# Fitting a nanobody to a DUF4258 protein

A lysine sits on a strand of our target, a DUF4258 domain-containing protein, placing a positive charge in a site rich in greasy side chains. Facing it is a 124-residue nanobody.

Target sequence: MNKIRFEVRSTLDVMIRTTEEYWELITELKHPIIKKYENEVKETLQDPDEVRVSKKDSTVFLYYKQYRRLKMRYICVLTKRLNSEGFIISAYLADKIKKGNIIWQKKS

Starting nanobody: QVQLVESGGGLVQPGGSLRLSCVASGFTFSNNLDVFMGWFRQAPGKEREGLSLISAGSGSTTSYSDSVKGRFTISRDNAKNTVYLQMNSLKPEDTAVYYCVAEFLEEGDVDNYWGQGTQVTVSS

The predicted pose of the binder on its target:
Amino acid sequence: MNKIRFEVRSTLDVMIRTTEEYWELITELKHPIIKKYENEVKETLQDPDEVRVSKKDSTVFLYYKQYRRLKMRYICVLTKRLNSEGFIISAYLADKIKKGNIIWQKKS
Amino acid sequence: QVQLVESGGGLVQPGGSLRLSCVASGFTFSNNLDVFMGWFRQAPGKEREGLSLISAGSGSTTSYSDSVKGRFTISRDNAKNTVYLQMNSLKPEDTAVYYCVAEFLEEGDVDNYWGQGTQVTVSS
């Protein structure tokens, strides 16, 4: 019933997915600006600048990628991970990376 | 204030079934787009393990850890503001304290509220 909109393998080797219904919730209600950056959300999961784990919940991971064309803002993709599977729980634009503990960074 | 109350734990034989309930108060999760609910467990001497989550809001999106996929089912009853965990084919390894969690999304993290826990013991 919940049709998969996309599923990508993240830089942490986790299959991260979202459904049509949940993507609609993100892009129509919570963060409308993200609607035009679906490809960048996928790219942020696949090739982030940095991945952090929540200090409050070790199953929550934050993927960040900075984009010049977005005035050097980041796309942040917040995910929930249960073992080798993950689910997008939010995606948004951020001016800076704020929270969590770094667990992976792209080599300069 | 957010409160979560678990029930339905107990002693069961291997191969048996239990249904856990989590009644939420202080928010209505069916119309709060920023909350997920889920189940964690913690066995003695082990780290707390995430088992399953379910989205609030208009769509039902569920996820399961590999350790329980196919045996456990998360569900919700919006009218009762309640989340359930149906546990089938229980094994001694499932013995743990089971916690309900409400995870509120905030910018760049989550804010978690936990229930008191309910003991599940699988033993012959």

Residues are numbered sequentially along each chain, not by an antibody scheme. That lysine is the target's Lys80. The site also includes strand residues Val60, Phe87 and Ile89, helix residues Tyr22 and Leu25, and a polar loop from Ser54 to Asp57. All three of the nanobody's binding loops, CDR1 to CDR3, reach the target.

Nothing here is measured in a lab: every structure and outcome is a computer prediction. Each design edits the best one so far, called the parent.

Design 1. For L33I+G57Y, we'd expect stronger binding than the parent's. In CDR1, Ile33 keeps leucine's contacts with target Leu25 and Leu29 and adds Lys30. In CDR2, Tyr57 reaches the same leucines, where glycine had no steady contact. Covering more greasy surface plausibly helps, and both edits carry forward.

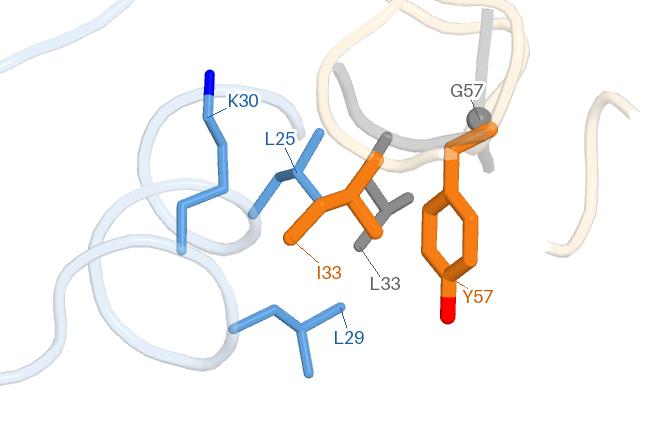
L33I+G57Y, with old side chains gray, new ones orange, and target Leu25, Leu29 and Lys30 blue. Each close-up shows one of several predicted models, with close polar atoms joined by dashes; some don't hold up in repeat predictions, and the text doesn't count them.

Design 2. Grafting Y57L+D109G onto the parent is predicted to loosen its grip greatly. The parent's Tyr57 covers target Leu25 and Leu29, while Asp109 in CDR3 hydrogen-bonds to target Ser54 and rests against Lys56. The variant cannot be placed reliably, and either edit could be responsible.

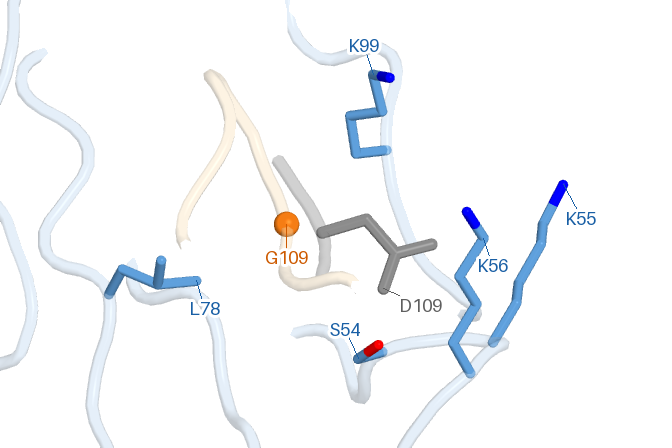
D109G beside target Ser54, Lys55 and Lys56.

Design 3. With T62N+E106R, predicted affinity holds. Asn62 in CDR2 turns a glancing contact with target Arg17 into a backbone hydrogen bond. In CDR3, Glu106 only grazes the target and Arg106 finds no steady partner, which may explain why the charge reversal is tolerated. The parent stays.

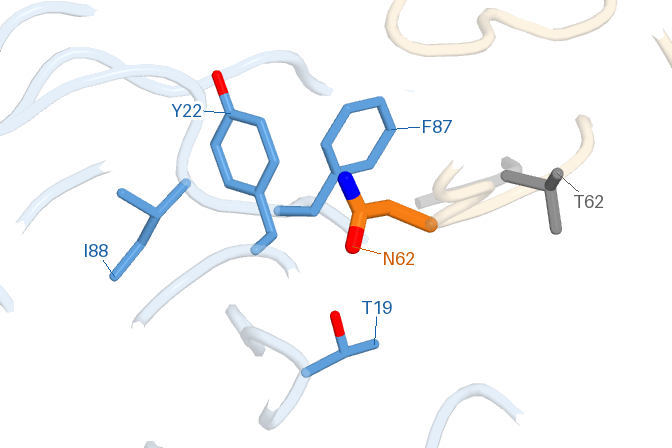
T62N beside target Thr19, Tyr22 and Phe87.

Design 4. The I33E+T61M variant is a far weaker predicted binder, with no trustworthy placement. Glutamate brings a charge to where Ile33 meets the target's leucines, and methionine lengthens a CDR2 side chain already touching target Tyr22 and Phe87. Either could spoil the fit.

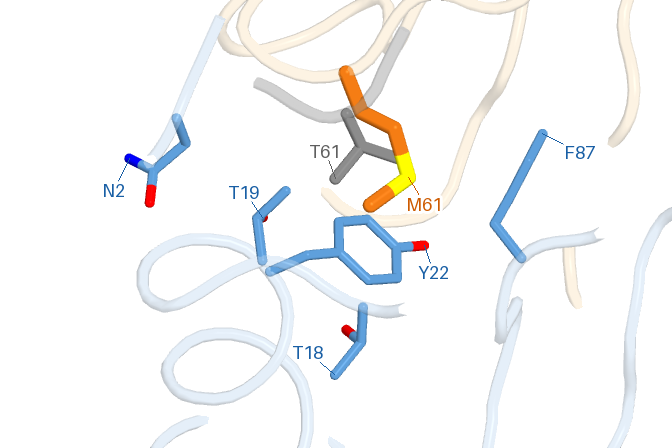
T61M beside target Thr19, Tyr22 and Phe87.

Design 5. For T61E+D109Q, we'd expect much weaker binding. One edit puts a charge by the target's Tyr22 and Phe87 rings, and the other removes a charge beside its Lys56. Both seem unfavorable, but the modelled complex is too uncertain to separate them.

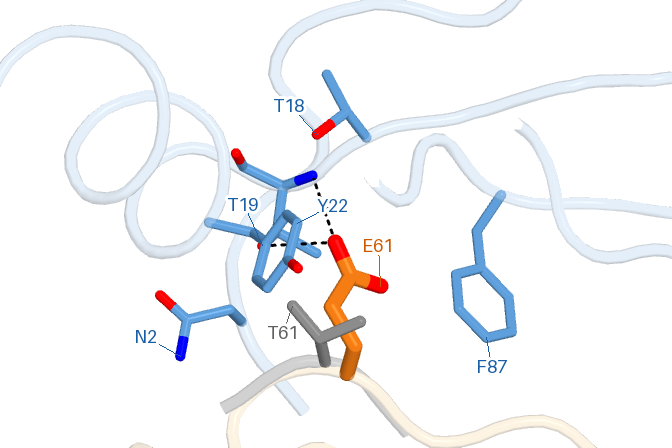
T61E beside target Thr19, Tyr22 and Phe87.

Design 6. Adding S55L improves the parent's predicted grip. Ser55 in CDR2 hardly reaches the target's helix, whereas leucine settles against Tyr22 there. A few contacts shift elsewhere, but a nonpolar side chain meeting an aromatic ring is the likely benefit. This becomes the parent.

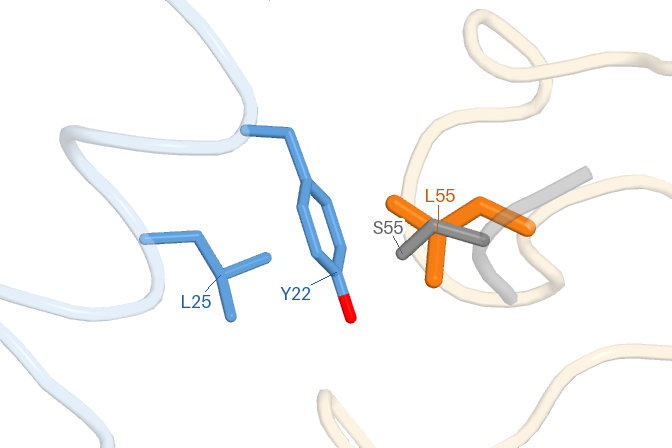
S55L beside target Tyr22 and Leu25.

Design 7. As a result of F36Y+E106D, computed affinity decreases sharply. Phe36 in CDR1 nestles among target Tyr22, Phe87 and Ile89, and this parent's Glu106 forms a salt bridge with target Lys56. A buried hydroxyl or a shorter acid might hurt, though no dependable structure emerges to say which.

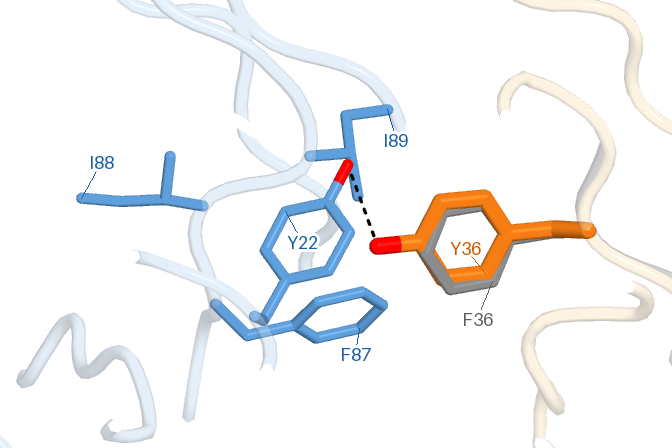
F36Y beside target Tyr22, Phe87 and Ile89.

Design 8. As a variant of the parent, T61S+V110I is a much weaker predicted binder. Ser61 lacks threonine's methyl group and loses target Phe87, while Ile110 in CDR3 still touches target Val60. The lost packing is a plausible cause, although the extra bulk at 110 may contribute.

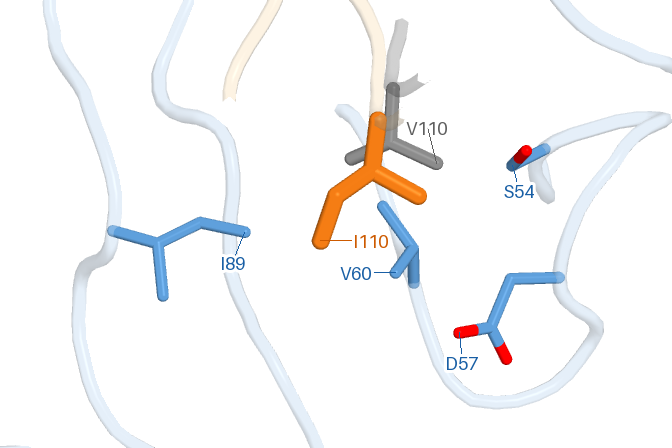
V110I beside target Asp57, Val60 and Ile89.

Design 9. For E103D+L105M, we'd expect binding far below the parent's. Both CDR3 positions keep their partners: Asp103 forms a salt bridge with target Lys80, and Met105 lies against target Ile89. Framework contacts with target Asn83 disappear, but the contacts don't clearly explain so large a drop.

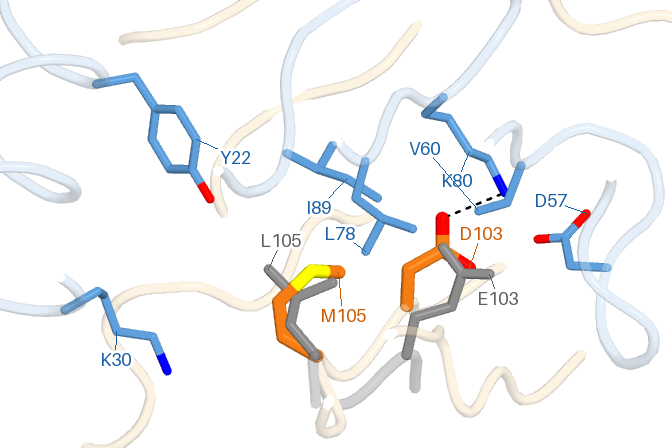
E103D+L105M beside target Asp57, Lys80 and Ile89.

Design 10. Grafting on I33P+T61I tightens the modelled grip. Pro33 keeps only target Leu25, giving up Leu29 and Lys30, while Ile61 touches target Tyr22 as well as Phe87. Isoleucine is branched like threonine but wholly nonpolar, which may suit those rings, though neither edit is tested alone. Both carry forward.

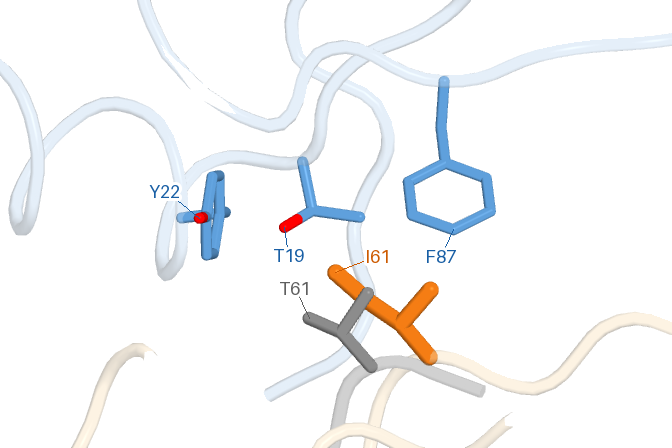
T61I beside target Thr19, Tyr22 and Phe87.

Design 11. With E107H, predicted affinity decreases. Glu107 in CDR3 forms a salt bridge with target Lys98, whereas histidine merely brushes target Lys99. Losing the charge pair is the likely cost.

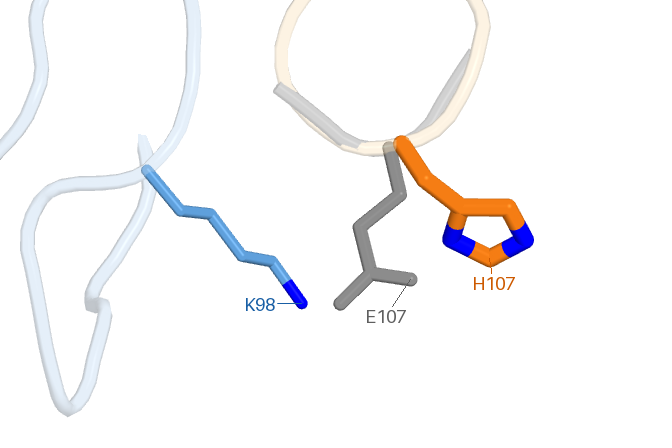
E107H beside target Lys98.

Design 12. The T62D+D109Q variant is predicted to be a far weaker binder, and its position on the target is uncertain. The parent's Thr62 only skims target Arg17, while Asp109 hydrogen-bonds to target Ser54. Designs 2 and 5 also replace Asp109, which casts suspicion on that edit without isolating it.

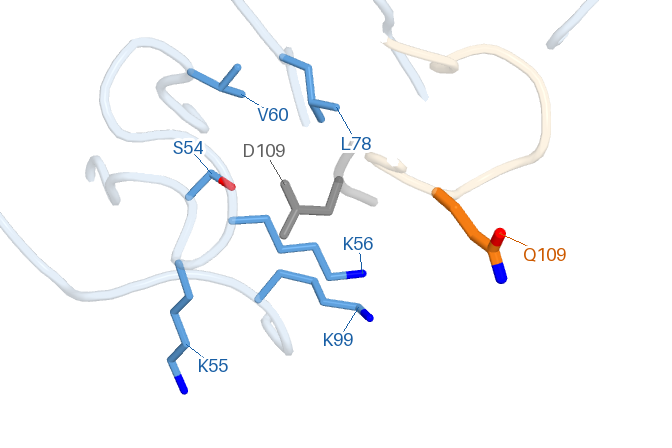
D109Q laid onto the parent's pose, beside target Ser54, Lys55 and Lys56.

Design 13. For L55I+V110A, we'd expect much weaker binding. Isoleucine reshapes the side chain facing target Tyr22, and alanine shortens the one facing target Val60. No reliable complex results, but since both edits stay nonpolar, shape probably matters as well as greasiness.

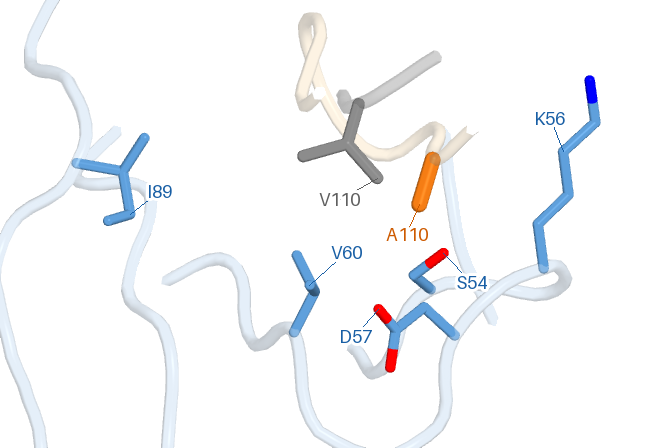
V110A beside target Asp57, Val60 and Ile89.

Design 14. Putting E103F into the parent greatly loosens its predicted grip. Phenylalanine still lies against target Lys80 but cannot make glutamate's salt bridge. Relieving the repulsion from nearby target Asp57 apparently does not make up for it.

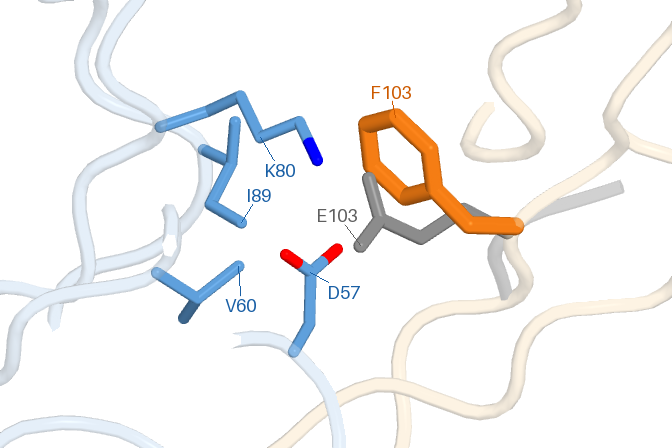
E103F beside target Asp57, Val60 and Lys80.

Design 15. As a result of S60G+G108D, computed affinity falls steeply. In CDR2, Gly60 loses serine's hydrogen bonds to target Asn2 and Glu21. In CDR3, Asp108 presses against target Tyr92 and Lys99, which glycine only grazed. Lost bonds, crowding or both could be to blame.

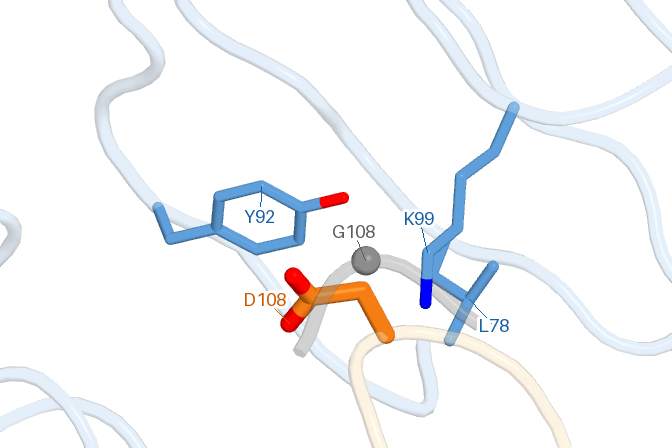
G108D beside target Leu78, Tyr92 and Lys99.

Design 16. The F36L+I61R variant is a much weaker predicted binder, lacking any convincing placement. The parent's Phe36 and Ile61 share target Tyr22 and Phe87. Removing a ring and introducing a long, charged side chain could each disrupt that cluster.

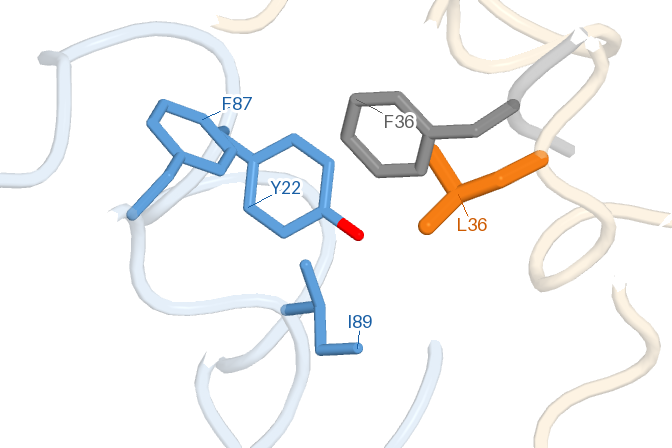
F36L beside target Tyr22, Phe87 and Ile89.

Design 17. For F36G+S60R, we'd expect far weaker binding than the parent's. Glycine removes the ring lying against target Tyr22, Phe87 and Ile89, and arginine replaces the small serine bonded to target Asn2 and Glu21. The structure is too doubtful to show what happens to either site.

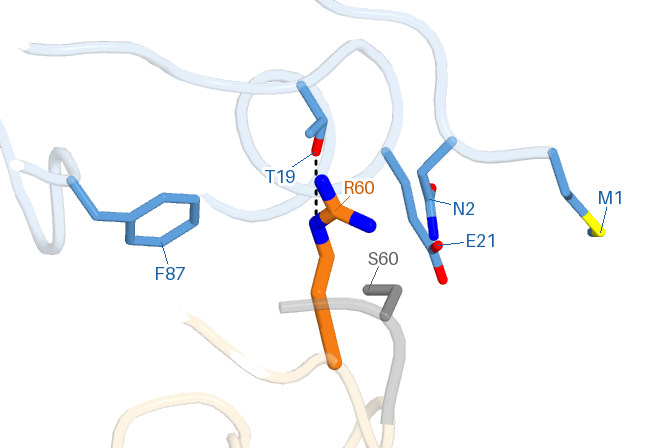
S60R beside target Asn2, Thr19 and Glu21.

Design 18. Grafting E103L onto the parent is predicted to weaken its grip severely. Leucine touches target Lys80 without the salt bridge, and the binder's Pro33 and Ile61 lose target Leu25 and Phe87, respectively. As with phenylalanine, packing alone seems insufficient here.

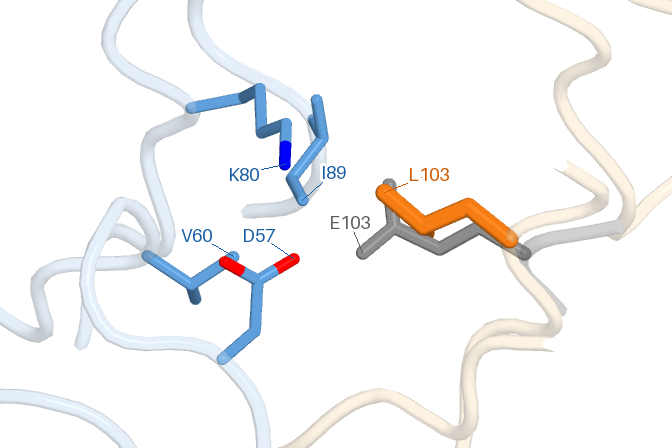
E103L beside target Asp57, Val60 and Lys80.

The best overall is design 10, which differs from the start by L33P+S55L+G57Y+T61I. Its interface is confidently modelled, and it is predicted to bind far better than the starting nanobody.

Final nanobody: QVQLVESGGGLVQPGGSLRLSCVASGFTFSNNPDVFMGWFRQAPGKEREGLSLILAYSGSITSYSDSVKGRFTISRDNAKNTVYLQMNSLKPEDTAVYYCVAEFLEEGDVDNYWGQGTQVTVSS

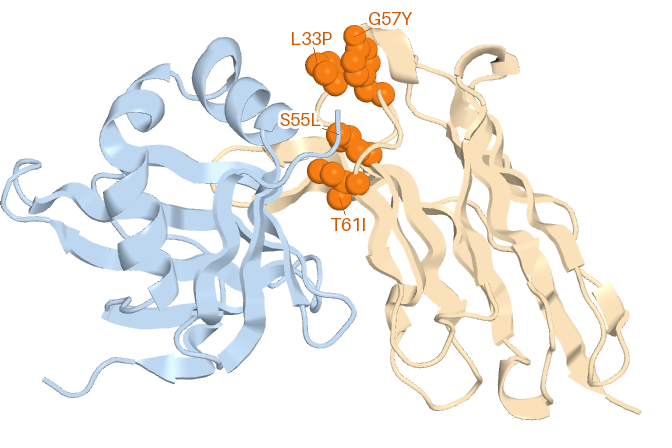
The final complex, with the target pale blue, the binder pale orange and side chains that differ from the start as orange spheres.

What does this target want from a binder? The predictions favor a closely fitted nonpolar core: the binder's Phe36, Leu55 and Ile61 around target Tyr22 and Phe87, Pro33 on target Leu25, Leu105 on target Ile89, and Val110 on target Val60. Tyrosine at binder position 57 belongs to the favored set too, though its own contribution is never isolated.

Around that core, they favor acids facing the target's lysines. Single edits support Glu103 opposite target Lys80 and Glu107 opposite target Lys98. Paired edits suggest, less firmly, keeping Asp109 for its hydrogen bond to target Ser54, Ser60 for its bonds to target Asn2 and Glu21, and glycine at 108.

The predictions argue most clearly against a greasy replacement for the binder's Glu103. They also caution against putting charges into the core or trimming its side chains, and even swaps that look conservative accompany large predicted losses.